The target is a putative DNA-binding protein of the MmcQ/YjbR family: MARPPFRQPDQPVAIDQRKESPHSPFMSRDRVNQICATFPGAEVSDPWGGGHDAWKVCGKMFASMGSVTPGVSVKTDSIETAQMLIDAGVGTKAKYFHRSWINIPLDGDEEELRHRLTVSYDIVRSGLTKKLQNSLPPRGE

The starting binder is a 114-residue nanobody, numbered sequentially along its chain: QVQLQESGGGLVQAGGSLRLSCAASGSTISGKISGWYRQAPGKQREFVAISFGRRTRYAGSVKGRFTISRDNAKNTVYLQMNSLEPEDTAVYYCNVLVGLKSYWGQGTQVTVSA

Here is the predicted structure of the unmutated complex.
């Protein structure tokens, strides 16, 4: 209950006005989920109870955030592309995923992250059967 | 349709220099990740150099000798190769990431004689 002896102008104390570290996964996780939720047919699950967000389209995963390794794991079109992105510093090797996946930090460049989520979704969608692809609206309305 | 055309390879004596060029069409390379990889006979393709925004990175074996650059007006990526050694002998490939895909050139042979 104790208030400090001096207060800034009377306004509610914001929970994160103390500026959490810019590389905290919790500061950016909601943004990833908001972006993924905009993709047609995207559904999220937490298969390990409270620590994971696994995003899928028609049952095929295109993005994953876990509780231990910070970042979001996304698919690229090839092992060579994944390695080039790692070489460029966009991401790191995605633990427990095929070598064509990379893990991208959540506190990095938001435009690159949005792009990589979009690319991963499009790759996974393009691998669905034509029937499944046709059952989904186009991305972007 | 993105297409990449490499040039500038050839035969050079050890200690010499070559400049490789990779001309892109069908997309601008400004703002794209672009790089150079190489493959020596009997070996896997290996990373040489990459450019992303204002950043560059190099394989340890070429650092200080090779320089990646680009000319956005010519839509071209370059690899300046100085102090060449016989171990640099390989086919050199240009690579650019555009949207969903990485695109590769057909490669240009660099042969460094002792």
């Amino acid at each position: 209950m104790a208030r400090p002896p001096f207060r800034q102008p009377d306004q509610p104390v914001a929970i994160d006005q103390r500026k959490e570290s810019p590389h905290s996964p919790f500061m950016s996780r909601d943004r990833v989920n908001q972006i993924c939720a905009t993709f047609p047919g995207a559904e999220v699950s937490d298969p390990w109870g409270g620590g994971h967000d696994a995003w899928k389209v028609c049952g095929k995963m295109f993005a994953s955030m876990g509780s231990v390794t910070p970042g979001v794991s996304v698919k690229t079109d090839s092992i060579e592309t994944a390695q080039m992105l790692i070489d460029a510093g966009v991401g790191t090797k995605a633990k427990y995923f095929h070598r064509s996946w990379i893990n991208i930090p959540l506190d990095g460049d938001e435009e690159e992250l949005r792009h990589r989520l979009t690319v991963s979704y499009d790759i996974v969608r393009s691998g669905l059967t034509k029937k499944l692809q046709n059952s989904l609206p186009p991305r972007g309305e | 349709q993105v297409q990449l055309q490499e040039s500038g390879g050839g035969l050079v004596q050890a200690g010499g220099s070559l400049r490789l060029s990779c001309a892109a069409s069908g997309s601008t390379i400004s703002g794209k990740i672009s790089g150079w990889y190489r493959q020596a006979p009997g070996k896997q393709r290996e990373f040489v150099a990459i450019s992303f925004g204002r950043r560059t990175r190099y394989a340890g074996s070429v650092k200080g000798r090779f320089t990646i650059s680009r000319d956005n007006a010519k839509n071209t990526v370059y690899l300046q190769m100085n102090s060449l050694e016989p171990e640099d002998t390989a086919v050199y490939y240009c690579n650019v990431l555009v949207g969903l895909k990485s695109y590769w050139g057909q490669g240009t042979q660099v042969t460094v004689s002792a």

The site comprises target residues E80, T81, M84, L85, D87, A88, E112, R116, V119 and I123 in helices, and D77, G89, V90 and D109 in loops. At the start, binder I33, I50, N95 and L97 gather around target M84, while framework residues Y37 and F47 meet target D87. All structures and effects described here are computed predictions about the interface, not measurements.

## Candidate 1

Does S34A make a stronger binder, a weaker binder, or no difference?

Prediction: A stronger binder. This CDR1 position only grazes target M84 with either side chain, but binder R57 gains contacts with target A88 and G89, so the benefit may be indirect. S34A is carried forward.

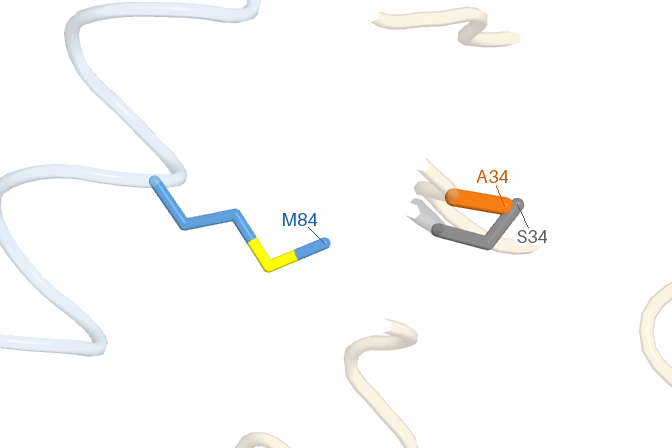
S34A beside target M84, with the old side chain gray, the new one orange and target residues blue. In every panel, a dashed line is a polar contact in that particular model; the discussion ignores those that don't recur across predictions.

## Candidate 2

How does F52L affect affinity for the target?

Prediction: Affinity decreases sharply. In CDR2, F52 rests against target V90 and E112; with leucine, no reliable binding arrangement emerges. The broad aromatic ring probably supplies a surface that leucine cannot match. F52 stays.

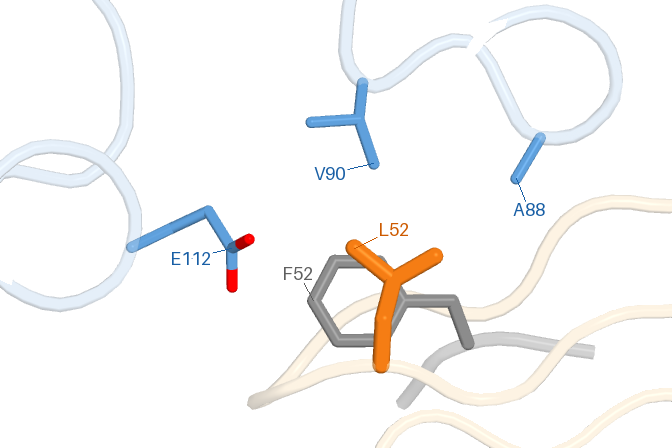
F52L with target A88, V90 and E112.

## Candidate 3

Would R57Y hurt the binder's grip?

Prediction: Yes, it would weaken binding. R57 in CDR2 hydrogen-bonds to the backbone of target I86 and D87 and lies against D87, A88 and G89. With tyrosine the binder sits differently, the new side chain meeting target A88 and V90 and hydrogen-bonding to E112. These contacts apparently fail to replace the backbone bonds, so R57 stays.

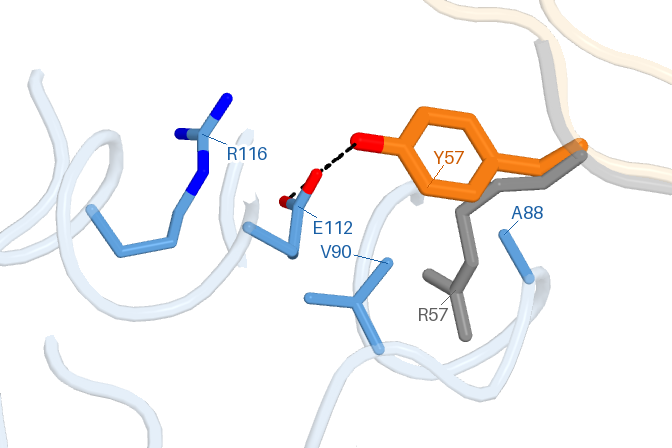
R57Y near target A88, V90, E112 and R116, with the old binder overlaid on the new pose.

## Candidate 4

What happens to binding if we go with G53K?

Prediction: It improves. Glycine at this CDR2 position has no lasting target contact, whereas lysine forms a salt bridge with target D109. Its long, positive side chain seems well suited to reaching that acidic loop residue. Binder W104 also regains contact with target E80. G53K joins S34A in the best design so far.

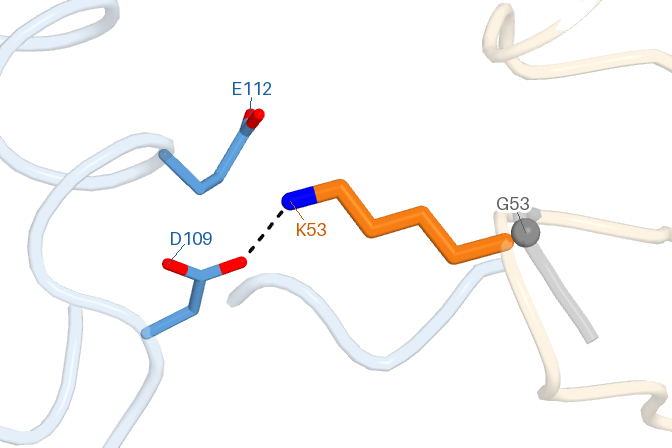
G53K with target D109 and E112.

## Candidate 5

Where does R57L belong: stronger binder, weaker binder, or no change?

Prediction: A much weaker binder. Leucine keeps only the contact with target A88. Its hydrocarbon side chain cannot donate arginine's hydrogen bonds to the target backbone at I86 and D87, which likely contributes to the loss. The substitution is dropped.

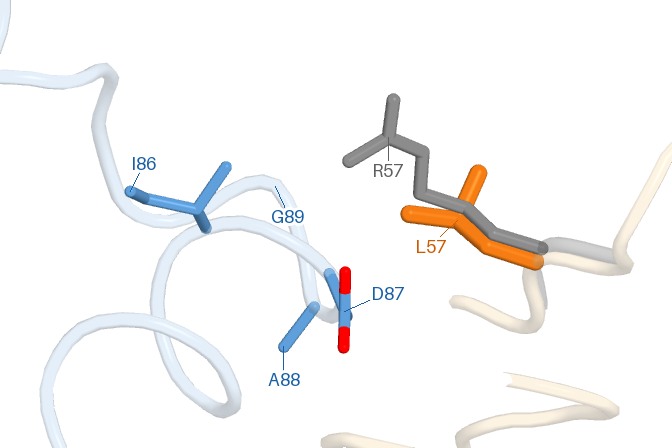
R57L with target I86, D87, A88 and G89.

## Candidate 6

What is the effect of L97I on affinity?

Prediction: Affinity decreases. Both side chains at this CDR3 position touch target T81, M84 and L85, and binder S102 even gains a hydrogen bond to target T81. The contacts do not explain the decline, though isoleucine's branching nearer the backbone may fit less comfortably. L97 stays.

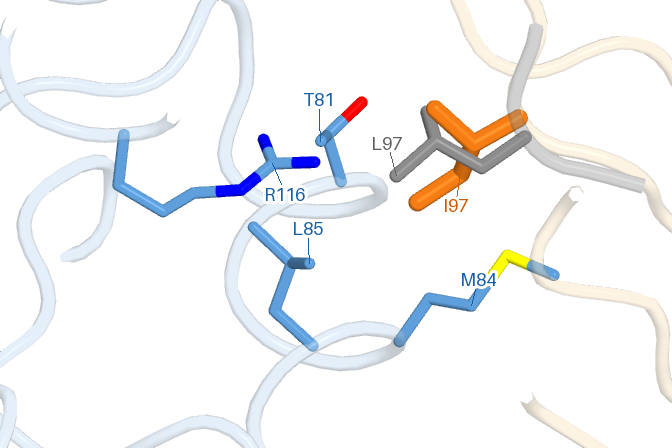
L97I with target T81, M84, L85 and R116.

## Candidate 7

Would A34E loosen the binder's hold?

Prediction: Yes, it would weaken binding. Glutamate, like alanine, hardly reaches target M84, but binder R57 loses its hydrogen bond to the backbone of target I86. Position 34 again seems to act through other residues. Alanine is retained.

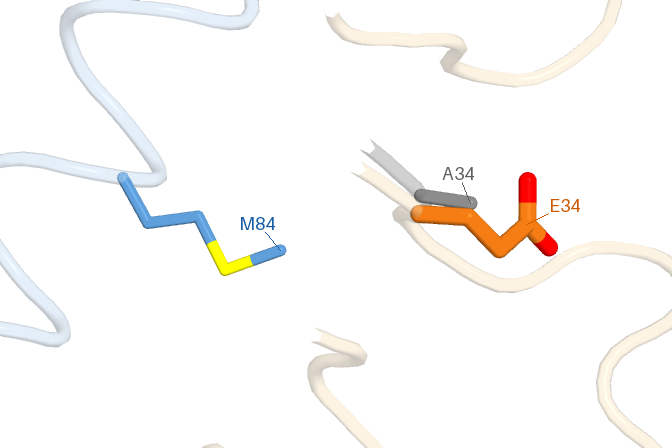
A34E beside target M84.

## Candidate 8

What happens to binding with G35L?

Prediction: It gets far weaker. G35 in CDR1 only brushes target M84, yet the leucine variant yields no dependable model of the complex. There may be no room for a side chain here. Glycine stays.

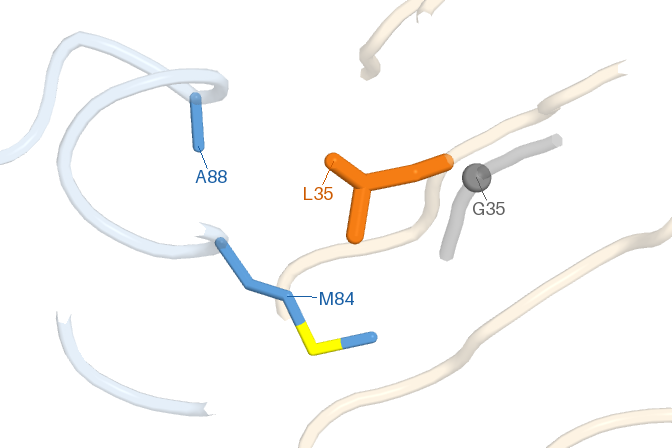
G35L with target M84 and A88.

## Candidate 9

Is L97E + L100E a stronger binder, a weaker binder, or unchanged?

Prediction: Essentially unchanged. E97 keeps target M84 and trades contacts with T81 and L85 for a salt bridge to R116. Also in CDR3, E100 keeps target V119, loses I123 and sits near the like-charged D122. Binder S102 gains a hydrogen bond to target T81, while binder W104 loses target E80. Gains and losses plausibly cancel, and neither substitution is kept.

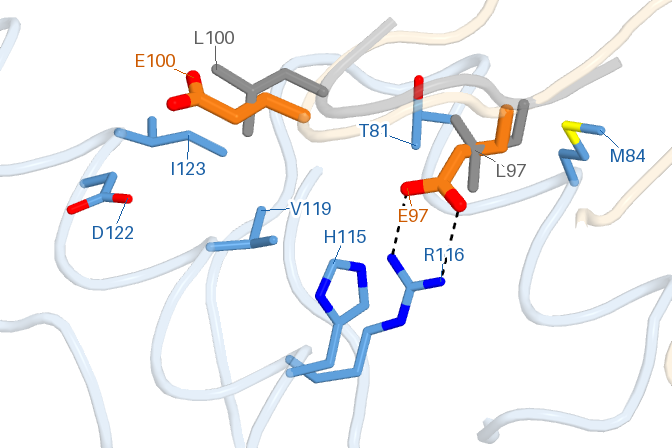
L97E + L100E with target residues including M84, R116, V119 and D122.

## Candidate 10

How does affinity respond to G35S?

Prediction: It decreases greatly. Glycine's contact with target M84 is marginal, but with serine the binder has no convincing placement. Since small, polar serine shares leucine's fate, this position probably needs glycine's minimal size or backbone freedom. G35 stays.

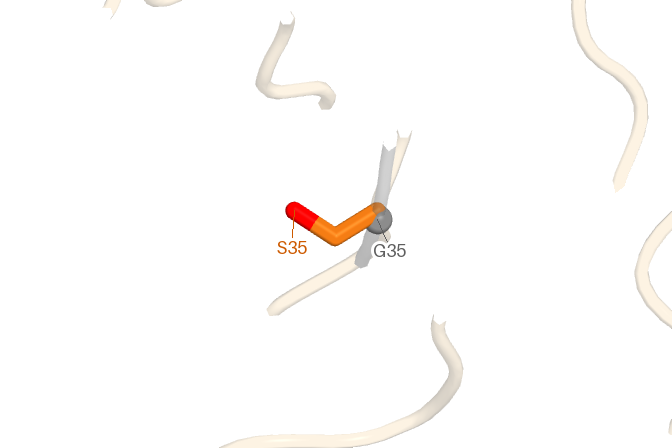
G35S, with no target residue close enough to be drawn.

## Candidate 11

Would A34L + L100D hurt the binder's grip?

Prediction: No, binding should hold roughly steady. L34 still only skims target M84. D100 loses target I123 but keeps V119, and adds contact with D77, a hydrogen bond to D77's backbone and a salt bridge with R116. Its own backbone also bonds to target T81. Polar gains may offset lost hydrophobic contact, although the two substitutions' effects cannot be separated. Neither is carried forward.

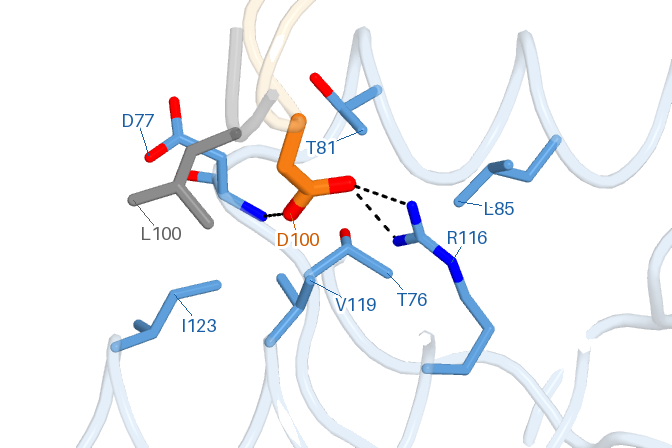
L100D with target residues including D77, T81, R116, V119 and I123.

## Candidate 12

What happens to binding if we choose R57N + L100I?

Prediction: It improves. N57 gives up arginine's packing and its bond to target I86, but preserves the hydrogen bond to the D87 backbone. I100 remains against target I123 and exchanges V119 for D77. Binder S102 gains a hydrogen bond to target T81, while binder W104 loses target E80. Neither substitution can be credited alone, and both enter the best design so far.

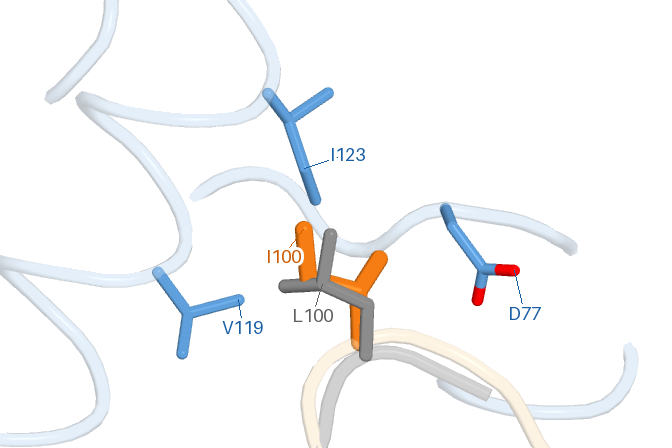
L100I with target D77, V119 and I123.

## Candidate 13

Which describes L97Q + I100R: stronger binder, weaker binder, or no change?

Prediction: A much weaker binder. Q97 keeps target T81 and M84 but loses L85; R100 keeps target D77 but loses I123. Binder S102's hydrogen bond also disappears. Hydrophobic contacts are lost here without the salt bridge to target R116 seen in the acidic variants, which may explain the difference. The pair is dropped.

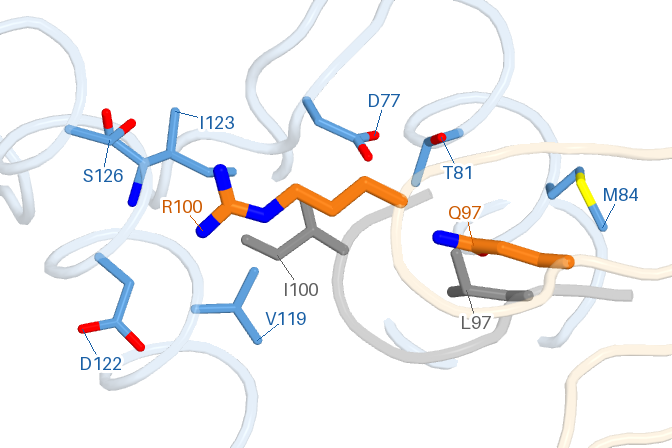
L97Q + I100R with target residues including D77, T81, M84 and I123.

## Candidate 14

What does I33Y + K101H do to affinity?

Prediction: Affinity falls steeply. In CDR1, Y33 keeps target M84 and A88, adds L85 and V90, and hydrogen-bonds to E112. Position 101 in CDR3 scarcely meets target D77 either way. Binder K53 gains a salt bridge to target E111 and binder W104 regains target E80, but binder F52 and S102 lose their contacts with target V90 and T81, respectively. The contacts offer no clear explanation, though tyrosine's bulk may disturb its neighbours. Neither substitution is kept.

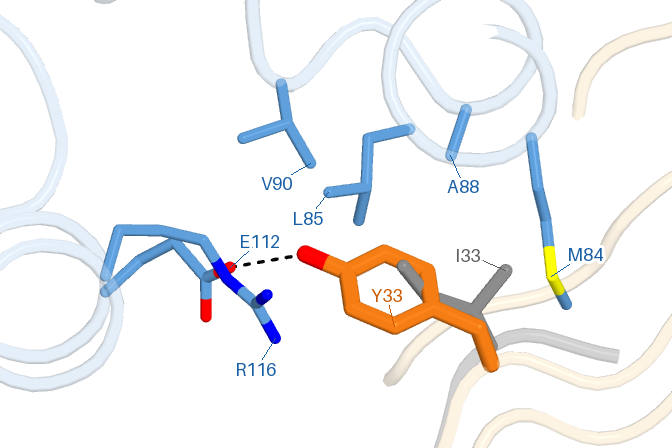
I33Y with target residues including M84, L85, A88, V90 and E112.

## Candidate 15

Would I33T + L97V weaken the binder's hold?

Prediction: Yes, severely. I33 covers target M84 and A88, and L97 covers target T81, M84 and L85. With both replaced, no trustworthy bound structure emerges. Shrinking both side chains probably removes too much hydrophobic surface around M84, though their separate shares are unknown. I33 and L97 stay.

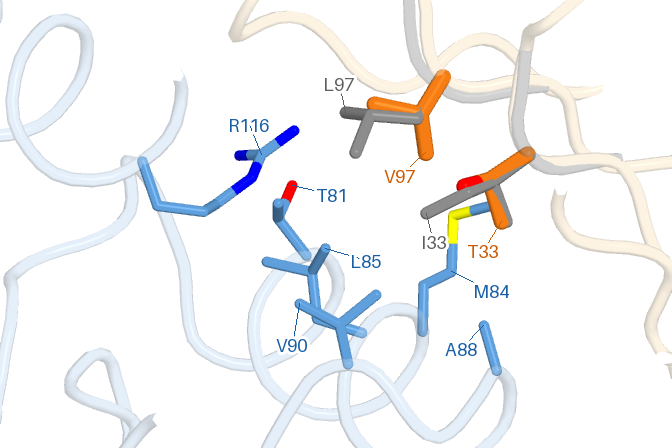
I33T + L97V overlaid on the earlier design's pose, with target residues including T81, M84, L85 and A88.

## Candidate 16

What happens to binding with S102V?

Prediction: It improves. In CDR3, serine's hydrogen bond to target T81 gives way to valine's packing against E80, T81 and M84, and binder W104 regains target E80. Covering this helix surface with a nonpolar side chain appears to be worth more than the hydrogen bond. S102V is kept.

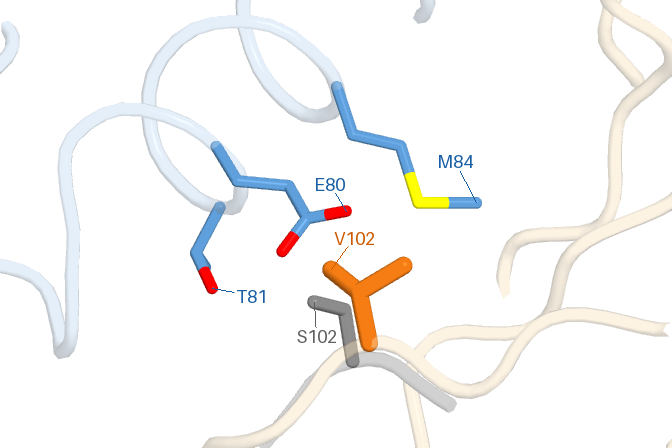
S102V with target E80, T81 and M84.

## What the predictions favor

The best design overall carries S34A + G53K + R57N + L100I + S102V and is predicted to bind far better than the start, with a confidently modelled interface: QVQLQESGGGLVQAGGSLRLSCAASGSTISGKIAGWYRQAPGKQREFVAISFKRRTNYAGSVKGRFTISRDNAKNTVYLQMNSLEPEDTAVYYCNVLVGIKVYWGQGTQVTVSA

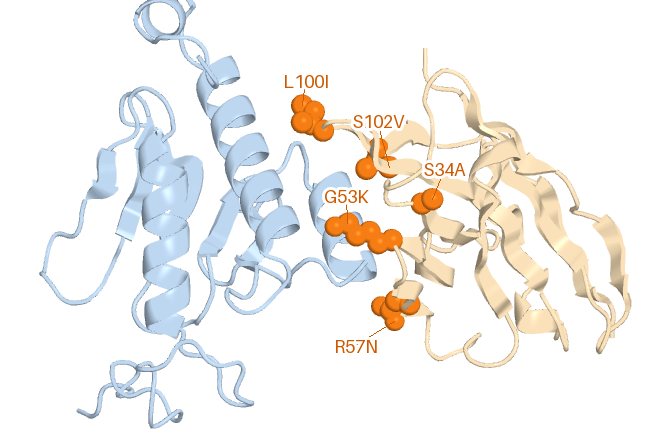
The final complex, with the target pale blue, the binder pale orange and side chains that differ from the start as orange spheres.

The predictions favor hydrophobic cover around target M84, supplied by binder I33, I50, L97 and V102 alongside N95. Aromatic residues flank it: binder F52 meets target V90 and E112, binder Y37 and F47 meet target D87, and binder W104 meets target E80.

Around this core, they favor lysine at binder position 53 to pair with target D109, and a side chain at 57 that can hydrogen-bond to the target's D87 backbone. Asparagine does so in the best design, together with isoleucine at 100 against target D77 and I123. In that model, binder K101 also forms a salt bridge with target D77.

Within the binder, they favor alanine at 34 and glycine at 35. They disfavor glutamate at 34, leucine at 52, leucine or tyrosine at 57, and even isoleucine at 97. Replacing I33 fares badly in both pairs tried. Pairs that put polar residues at 97 or 100 at best break even, and only when an acidic side chain reaches target R116.